# Side-chain edits to a nanobody modelled against NDUFA2

Target, NADH dehydrogenase [ubiquinone] 1 alpha subcomplex subunit 2 (NDUFA2): MAGIRALGAGLKELRIHMCQKSPSSQGARDFMESFYVPLKQRNPELPILVRECSEIEPRLWARYGYGAETSVPLSNMNKESIMQKINEFASGPRMR

Starting nanobody: QVQLQESGGGLVQAGGSLRLSCAASGRTFGIKSIGWFRQAPGKEREFVATVIIKIDVPVYADFVKGRFTLSRDNAKNMVYLQMNSLKPEDTAVYYCGALVGLDDDDPDDEEDYWGQGTQVTVSS

Here is the predicted structure of the unmutated complex.
């Protein structure tokens, strides 16, 4: 499984919002099925919080130190692309 | 090898504005994120703002509270920090910092590069 790595100390929290049934969240659901456990095993100290809500568009949030946070939409993105987005968030600010 | 050079610092009264510039040169294709950090006398360097290049999304420290805006000119390899509503506590040396990856898929292969810094002094 390419792309599952230690995400580094700068990233303090990930949050994933998705719909349990909508087509636009299918990639997010597939990500949860295939990649969540190996990612969490590789990053045991990183909180990865998942929220399922009716009729929402899926979104990835990242929190860093100094209260810094950002997000991107995940709508219609497949599970491999979602993993790549997470890896790209790991290239965010390093917070010593 | 990446070189970063800051400019635009200076003395300004509280409530004023400054625009910092960071020119990146060298092997800039490896930059994964680039932005601004600052260090006041007697304090640790702290994060201000950075952009993650591949997703082109800025990330700001909470203390910025909308006062600072980060932008880029990709054609010129320039990153800018527009600082508005400046306060005396913003006084610091501001550093451009970049995270550079030598191998795209290996996070252990990343290095930090820093400029020399530019002084920002906000008088009350």

In the starting model, the nanobody's CDR2 lay across a target helix bearing Lys85, Glu88, Phe89 and Ser91, and reached strand residues Tyr64, Ala68 and Thr70. CDR1 met target Ser91, CDR3 met Arg5 and Arg94, and the framework rested against Tyr66 and Pro93.

Every structure and binding outcome below was computed, and none was measured. Each candidate was made from, and compared with, the best design so far, termed the incumbent. Nanobody numbering is sequential and follows no antibody scheme.

## Candidate 1: V59A

With V59A in CDR2, predicted binding remained about that of the starting design, which stayed the incumbent. Val59 had packed against target Tyr64, Ala68, Thr70 and Pro93, whereas alanine only grazed Ala68, Glu69 and Thr70. Binder Val57 lost Thr70, while Ile55 gained Val72. Despite its many neighbours, the valine appeared dispensable.

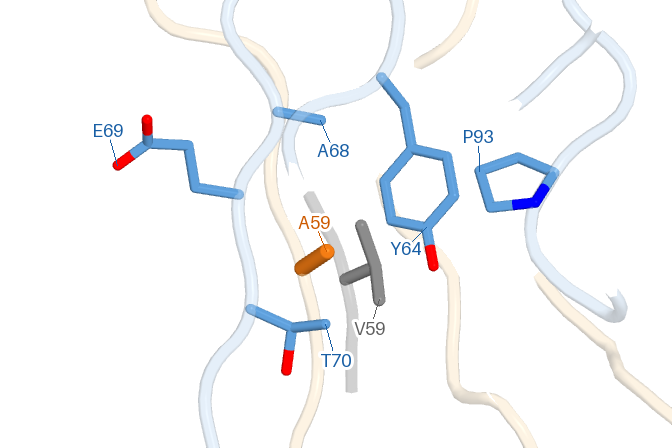
V59A near target Tyr64, Ala68, Thr70 and Pro93, with the old side chain gray, the new one orange and target residues blue. Here and below, any dashes link polar atoms that lie close in one sampled model; a bond that most other predictions lack is treated as absent in the text.

## Candidate 2: V57F and P107F

Combining V57F in CDR2 with P107F in CDR3 seemed to matter little for predicted binding, and neither was kept. Phe57 added target Tyr64 and Ala68 to the valine's contact with Thr70, and position 107 exchanged Arg5 for Gly3 and Asn87. The pose shifted, and the framework lost packing on Tyr66 and Ala68 while gaining contacts elsewhere. The larger rings apparently rearranged the interface without net benefit.

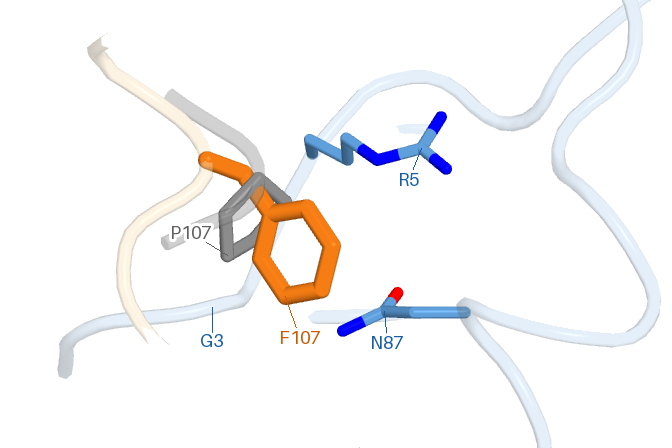
P107F with target Gly3, Arg5 and Asn87, the old binder superimposed on the new pose.

## Candidate 3: D105Q

The CDR3 edit D105Q was computed to be roughly affinity-neutral and was set aside. Both residues hydrogen-bonded to target Arg5 through their own backbone, which may explain why the charge could be removed. Binder Pro107 also picked up target Ala6.

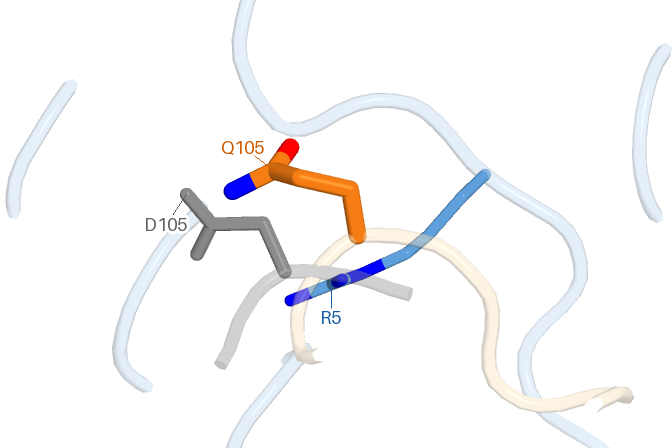
D105Q beside target Arg5.

## Candidate 4: L99M

The L99M variant, edited in CDR3, was predicted to bind more tightly and became the incumbent. Methionine packed against target Ser91 and Arg94, as leucine had. Elsewhere, binder Ile52 reached Glu88 and the Pro58 backbone hydrogen-bonded to Thr70, although Val59 lost Ala68. The flexible, unbranched side chain may have let the binder settle more favorably.

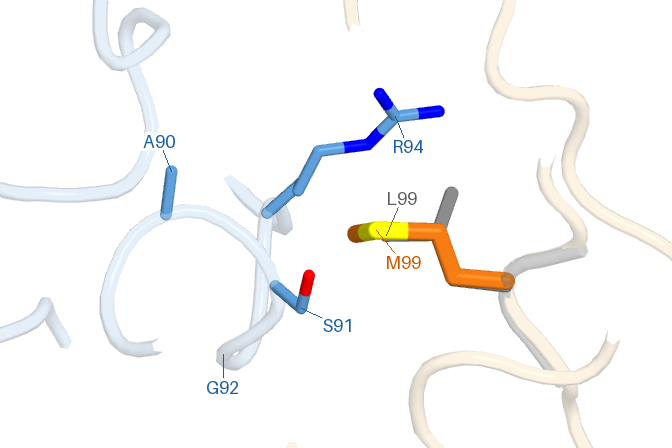
L99M against target Ala90, Ser91, Gly92 and Arg94.

## Candidate 5: D112E

With D112E in CDR3, predicted binding deteriorated sharply, and the edit was rejected. Asp112 had formed a salt bridge with target Arg94, but the variant could not be placed reliably on the target. Since glutamate keeps the charge, its extra methylene was the likely difficulty.

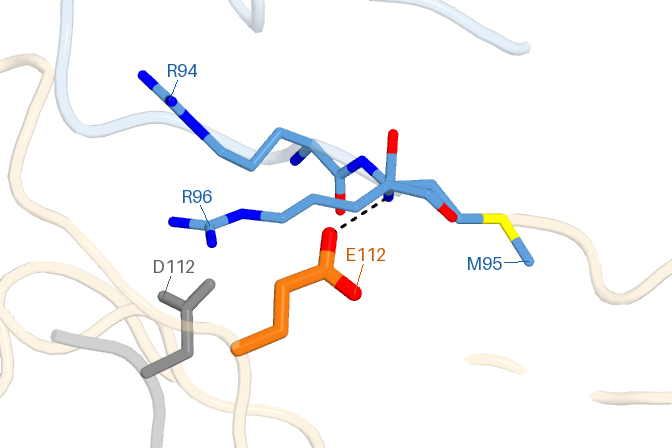
D112E with target Arg94, Met95 and Arg96.

## Candidate 6: S33N and I55F

Together, S33N in CDR1 and I55F in CDR2 seemed to hurt predicted binding severely, and both were dropped. Ser33 had hydrogen-bonded to the backbone of target Ser91, and Ile55 had packed on Lys85, Glu88 and Phe89. No dependable complex emerged for the variant. Either larger residue might have crowded the helix, but their effects could not be separated.

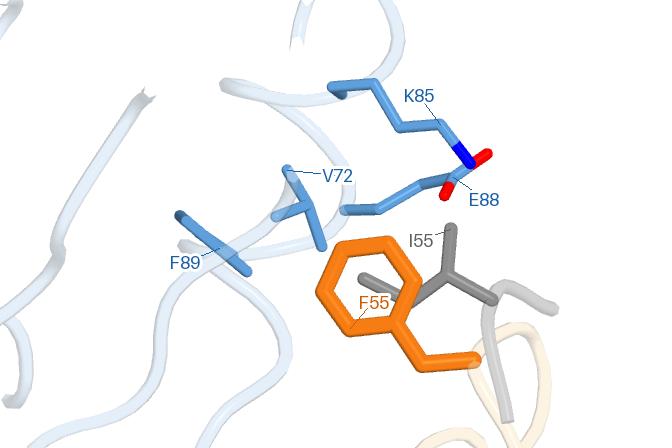
I55F with target Val72, Lys85, Glu88 and Phe89.

## Candidate 7: K32R and E110D

The pairing of K32R in CDR1 and E110D in CDR3 enhanced computed affinity, and both edits entered the incumbent. Arg32, like the lysine in the preceding model, only brushed target Ser91. Glu110 had made marginal contact with Arg5, Ser91 and Arg94, whereas Asp110 hydrogen-bonded to Arg94 through its backbone. Binder Pro107 gained its own backbone bond to Arg94 and packed on Ala90, while Asp108 reached Gly8. These changes suggested a better-seated CDR3, though neither edit could be credited alone.

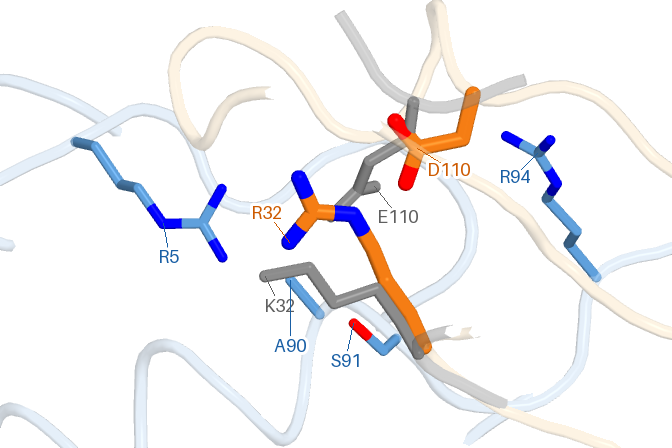
E110D and K32R with target Arg5, Ala90, Ser91 and Arg94.

## Candidate 8: D110F

The D110F variant was expected to bind about as tightly as the incumbent, so Asp110 stayed. Packing against target Arg94 replaced the backbone hydrogen bond. Binder Asp108 took over the Arg94 salt bridge from Asp112, Arg32 packed on Ser91, and Asp62 lost its backbone bond to Tyr66. The exchanges may have cancelled out, with the acidic loop supplying another partner for the arginine.

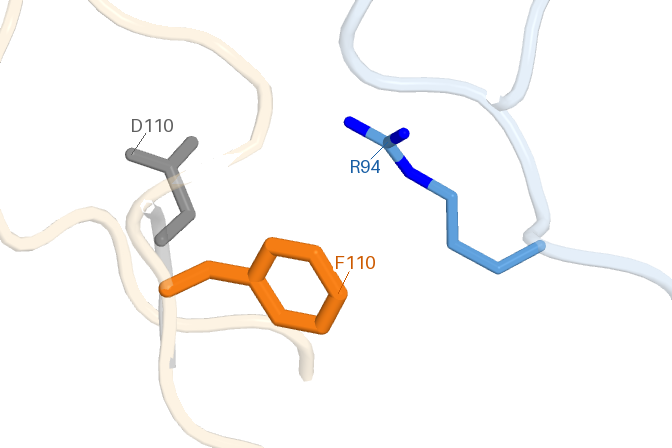
D110F beside target Arg94.

## Candidate 9: M99E

Under M99E, predicted binding fell steeply, and methionine was retained. Glutamate packed on target Arg94, formed a salt bridge with it and hydrogen-bonded to its backbone. However, methionine's packing on Ser91 disappeared, as did binder Asp110's bond to Arg94. Given that leucine and methionine both served better, this position probably favored a nonpolar residue, with the new polar bonds failing to repay the cost of stripping water from a carboxylate.

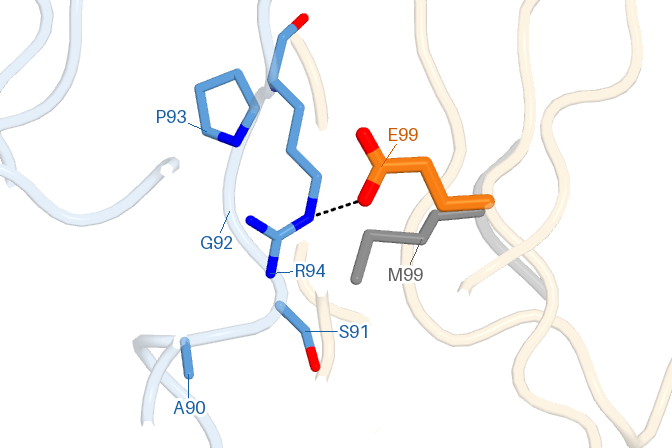
M99E alongside target residues Ala90 to Arg94.

## Candidate 10: S33I

S33I appeared highly damaging to predicted binding and was discarded. Isoleucine lacks the hydroxyl that had bonded to the backbone of target Ser91, and modelling gave no trustworthy arrangement. Together with the asparagine in candidate 6, this suggested that the position needed a side chain that was small as well as polar.

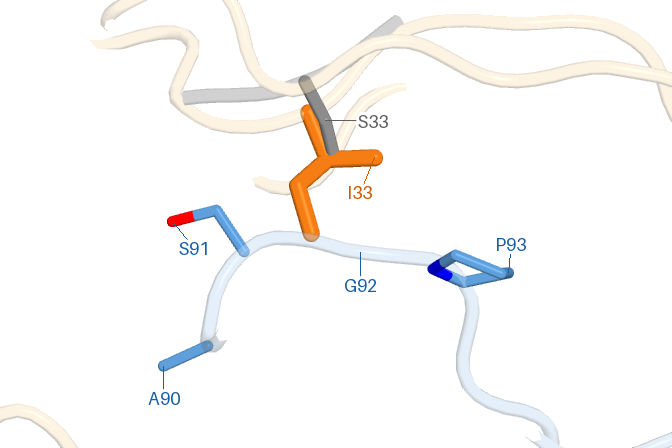
S33I with target residues Ala90 to Pro93, the variant superimposed on the earlier design's pose.

## Candidate 11: D112E

Applied to the incumbent now carrying Arg32 and Asp110, D112E greatly reduced computed affinity and was again rejected. This time glutamate preserved the salt bridge to target Arg94. Binder Met99 lost its packing on Ser91, while Arg32 gained some there. These modest changes did not explain so large a loss, but both tests pointed to side-chain length mattering at position 112.

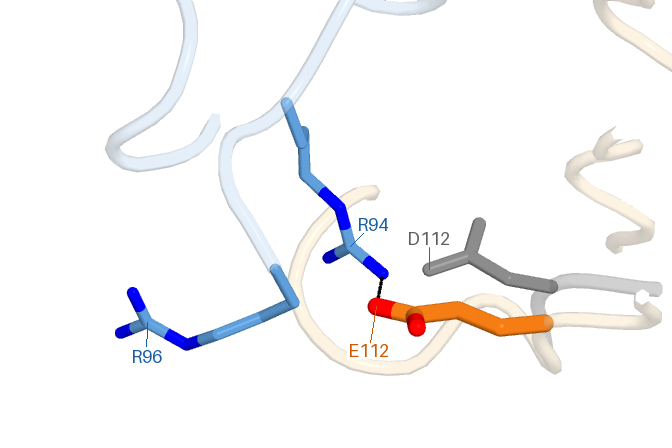
D112E near target Arg94 and Arg96.

## Candidate 12: I55E

The I55E variant was predicted to bind far less tightly than the incumbent and was not adopted. Glutamate kept isoleucine's neighbours, target Lys85, Glu88 and Phe89, and added a salt bridge to Lys85. Binder Arg32 and Arg45 gained contacts, but Ile52 lost Glu88 and Pro58 lost its bond to Thr70. Placing a negative charge beside Glu88 and the Phe89 ring plausibly cost more than the salt bridge returned.

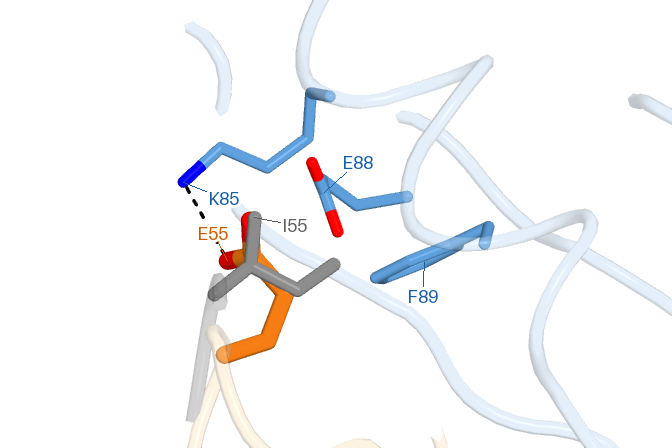
I55E against target Lys85, Glu88 and Phe89.

## Candidate 13: I52L

With I52L in CDR2, predicted binding improved, giving a new incumbent. Isoleucine had touched target Glu88, Phe89, Ser91 and Gly92, whereas leucine kept only Phe89 and Ser91. The contacts therefore did not account for the gain. Branching farther from the backbone may simply have fitted this part of the helix better.

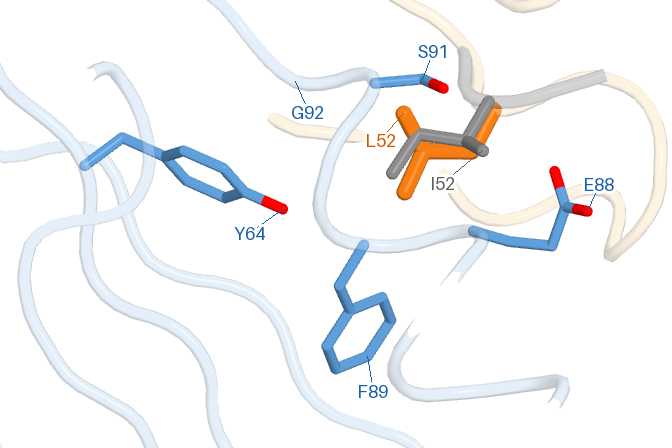
I52L among target Tyr64, Glu88, Phe89, Ser91 and Gly92.

## Candidate 14: L52S

L52S seemed to weaken predicted binding drastically, so leucine remained. Leu52 had packed on target Phe89 and Ser91, and with serine the binder's placement became uncertain. A small polar residue presumably could not supply the hydrophobic bulk that both leucine and isoleucine had offered.

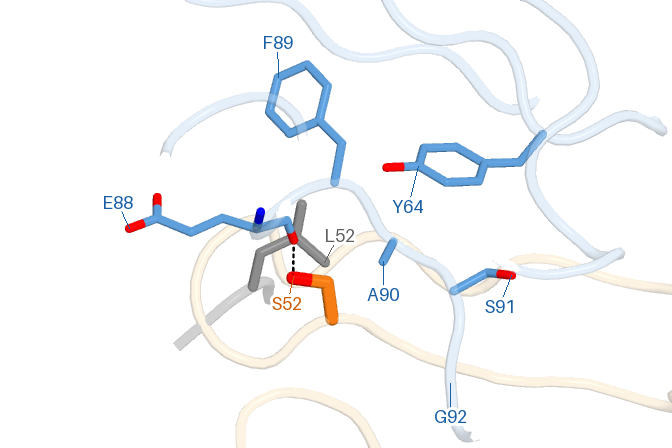
L52S near target Tyr64 and residues Glu88 to Gly92.

## Candidate 15: D103L

The CDR3 edit D103L was essentially neutral for computed affinity and was not carried forward. Neither residue made lasting contact with the target, consistent with the position's indifference to so large a chemical change.

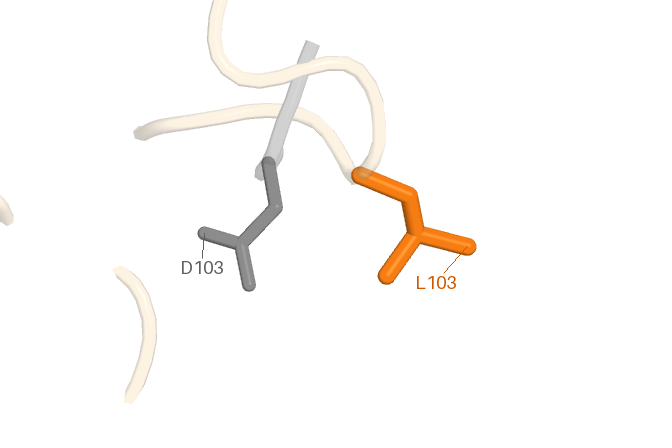
D103L, with the old binder superimposed on the new pose and no target residue close enough to draw.

## Candidate 16: D105E

The D105E variant was modelled to bind about as tightly as the incumbent, which stood. Asp105 had by then formed a salt bridge with target Arg42, whereas glutamate made a backbone hydrogen bond to Arg5. Binder Pro107 moved from Ala6 to Arg5, Asp112 gained a salt bridge to Arg96, and Asp103 approached the like-charged Glu88. As with glutamine earlier, the side chain at position 105 seemed to matter little.

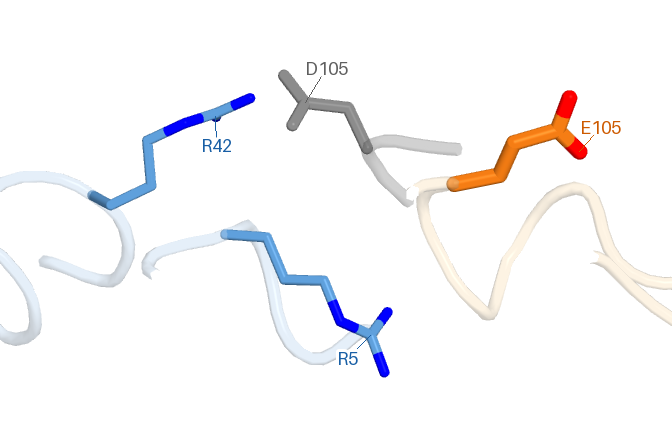
D105E with target Arg5 and Arg42.

## The resulting design

The best design was candidate 13, carrying K32R, I52L, L99M and E110D. It was predicted to bind far better than the starting nanobody, with a confidently modelled interface.

Final sequence: QVQLQESGGGLVQAGGSLRLSCAASGRTFGIRSIGWFRQAPGKEREFVATVLIKIDVPVYADFVKGRFTLSRDNAKNMVYLQMNSLKPEDTAVYYCGAMVGLDDDDPDDDEDYWGQGTQVTVSS

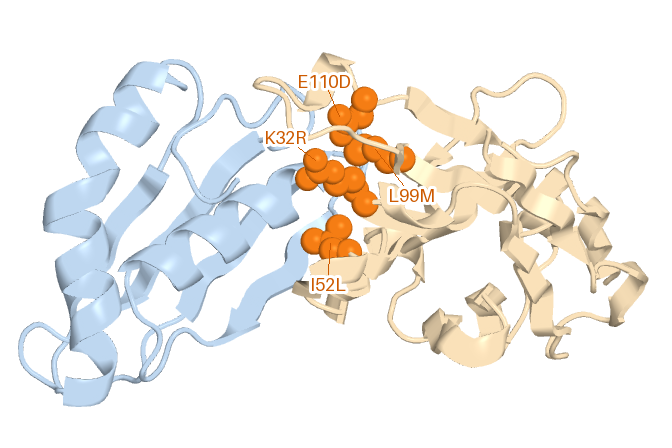
The final complex, with the target pale blue, the binder pale orange and side chains differing from the start as orange spheres.

## What the target favored

The predictions favored nonpolar contact along the target's helix and the loop that follows it. Binder position 52 did best with leucine against Phe89 and Ser91, position 55 with isoleucine against Lys85, Glu88 and Phe89, and position 99 with methionine against Ser91 and Arg94. The small Ser33 supplied a hydrogen bond to the Ser91 backbone.

Around target Arg94, the models preferred aspartate to glutamate at binder position 112. Asp110 helped when introduced with Arg32, although phenylalanine served about as well at 110. Positions 59, 103 and 105 tolerated the replacements tested, as did 57 and 107 when changed together.

The predictions argued against enlarging Ser33, lengthening Asp112, making position 52 small and polar, or placing glutamate at 55 or 99. At those last two positions, a new salt bridge came with much weaker predicted binding, so a nearby positive charge on the target was insufficient reason to give up hydrophobic packing.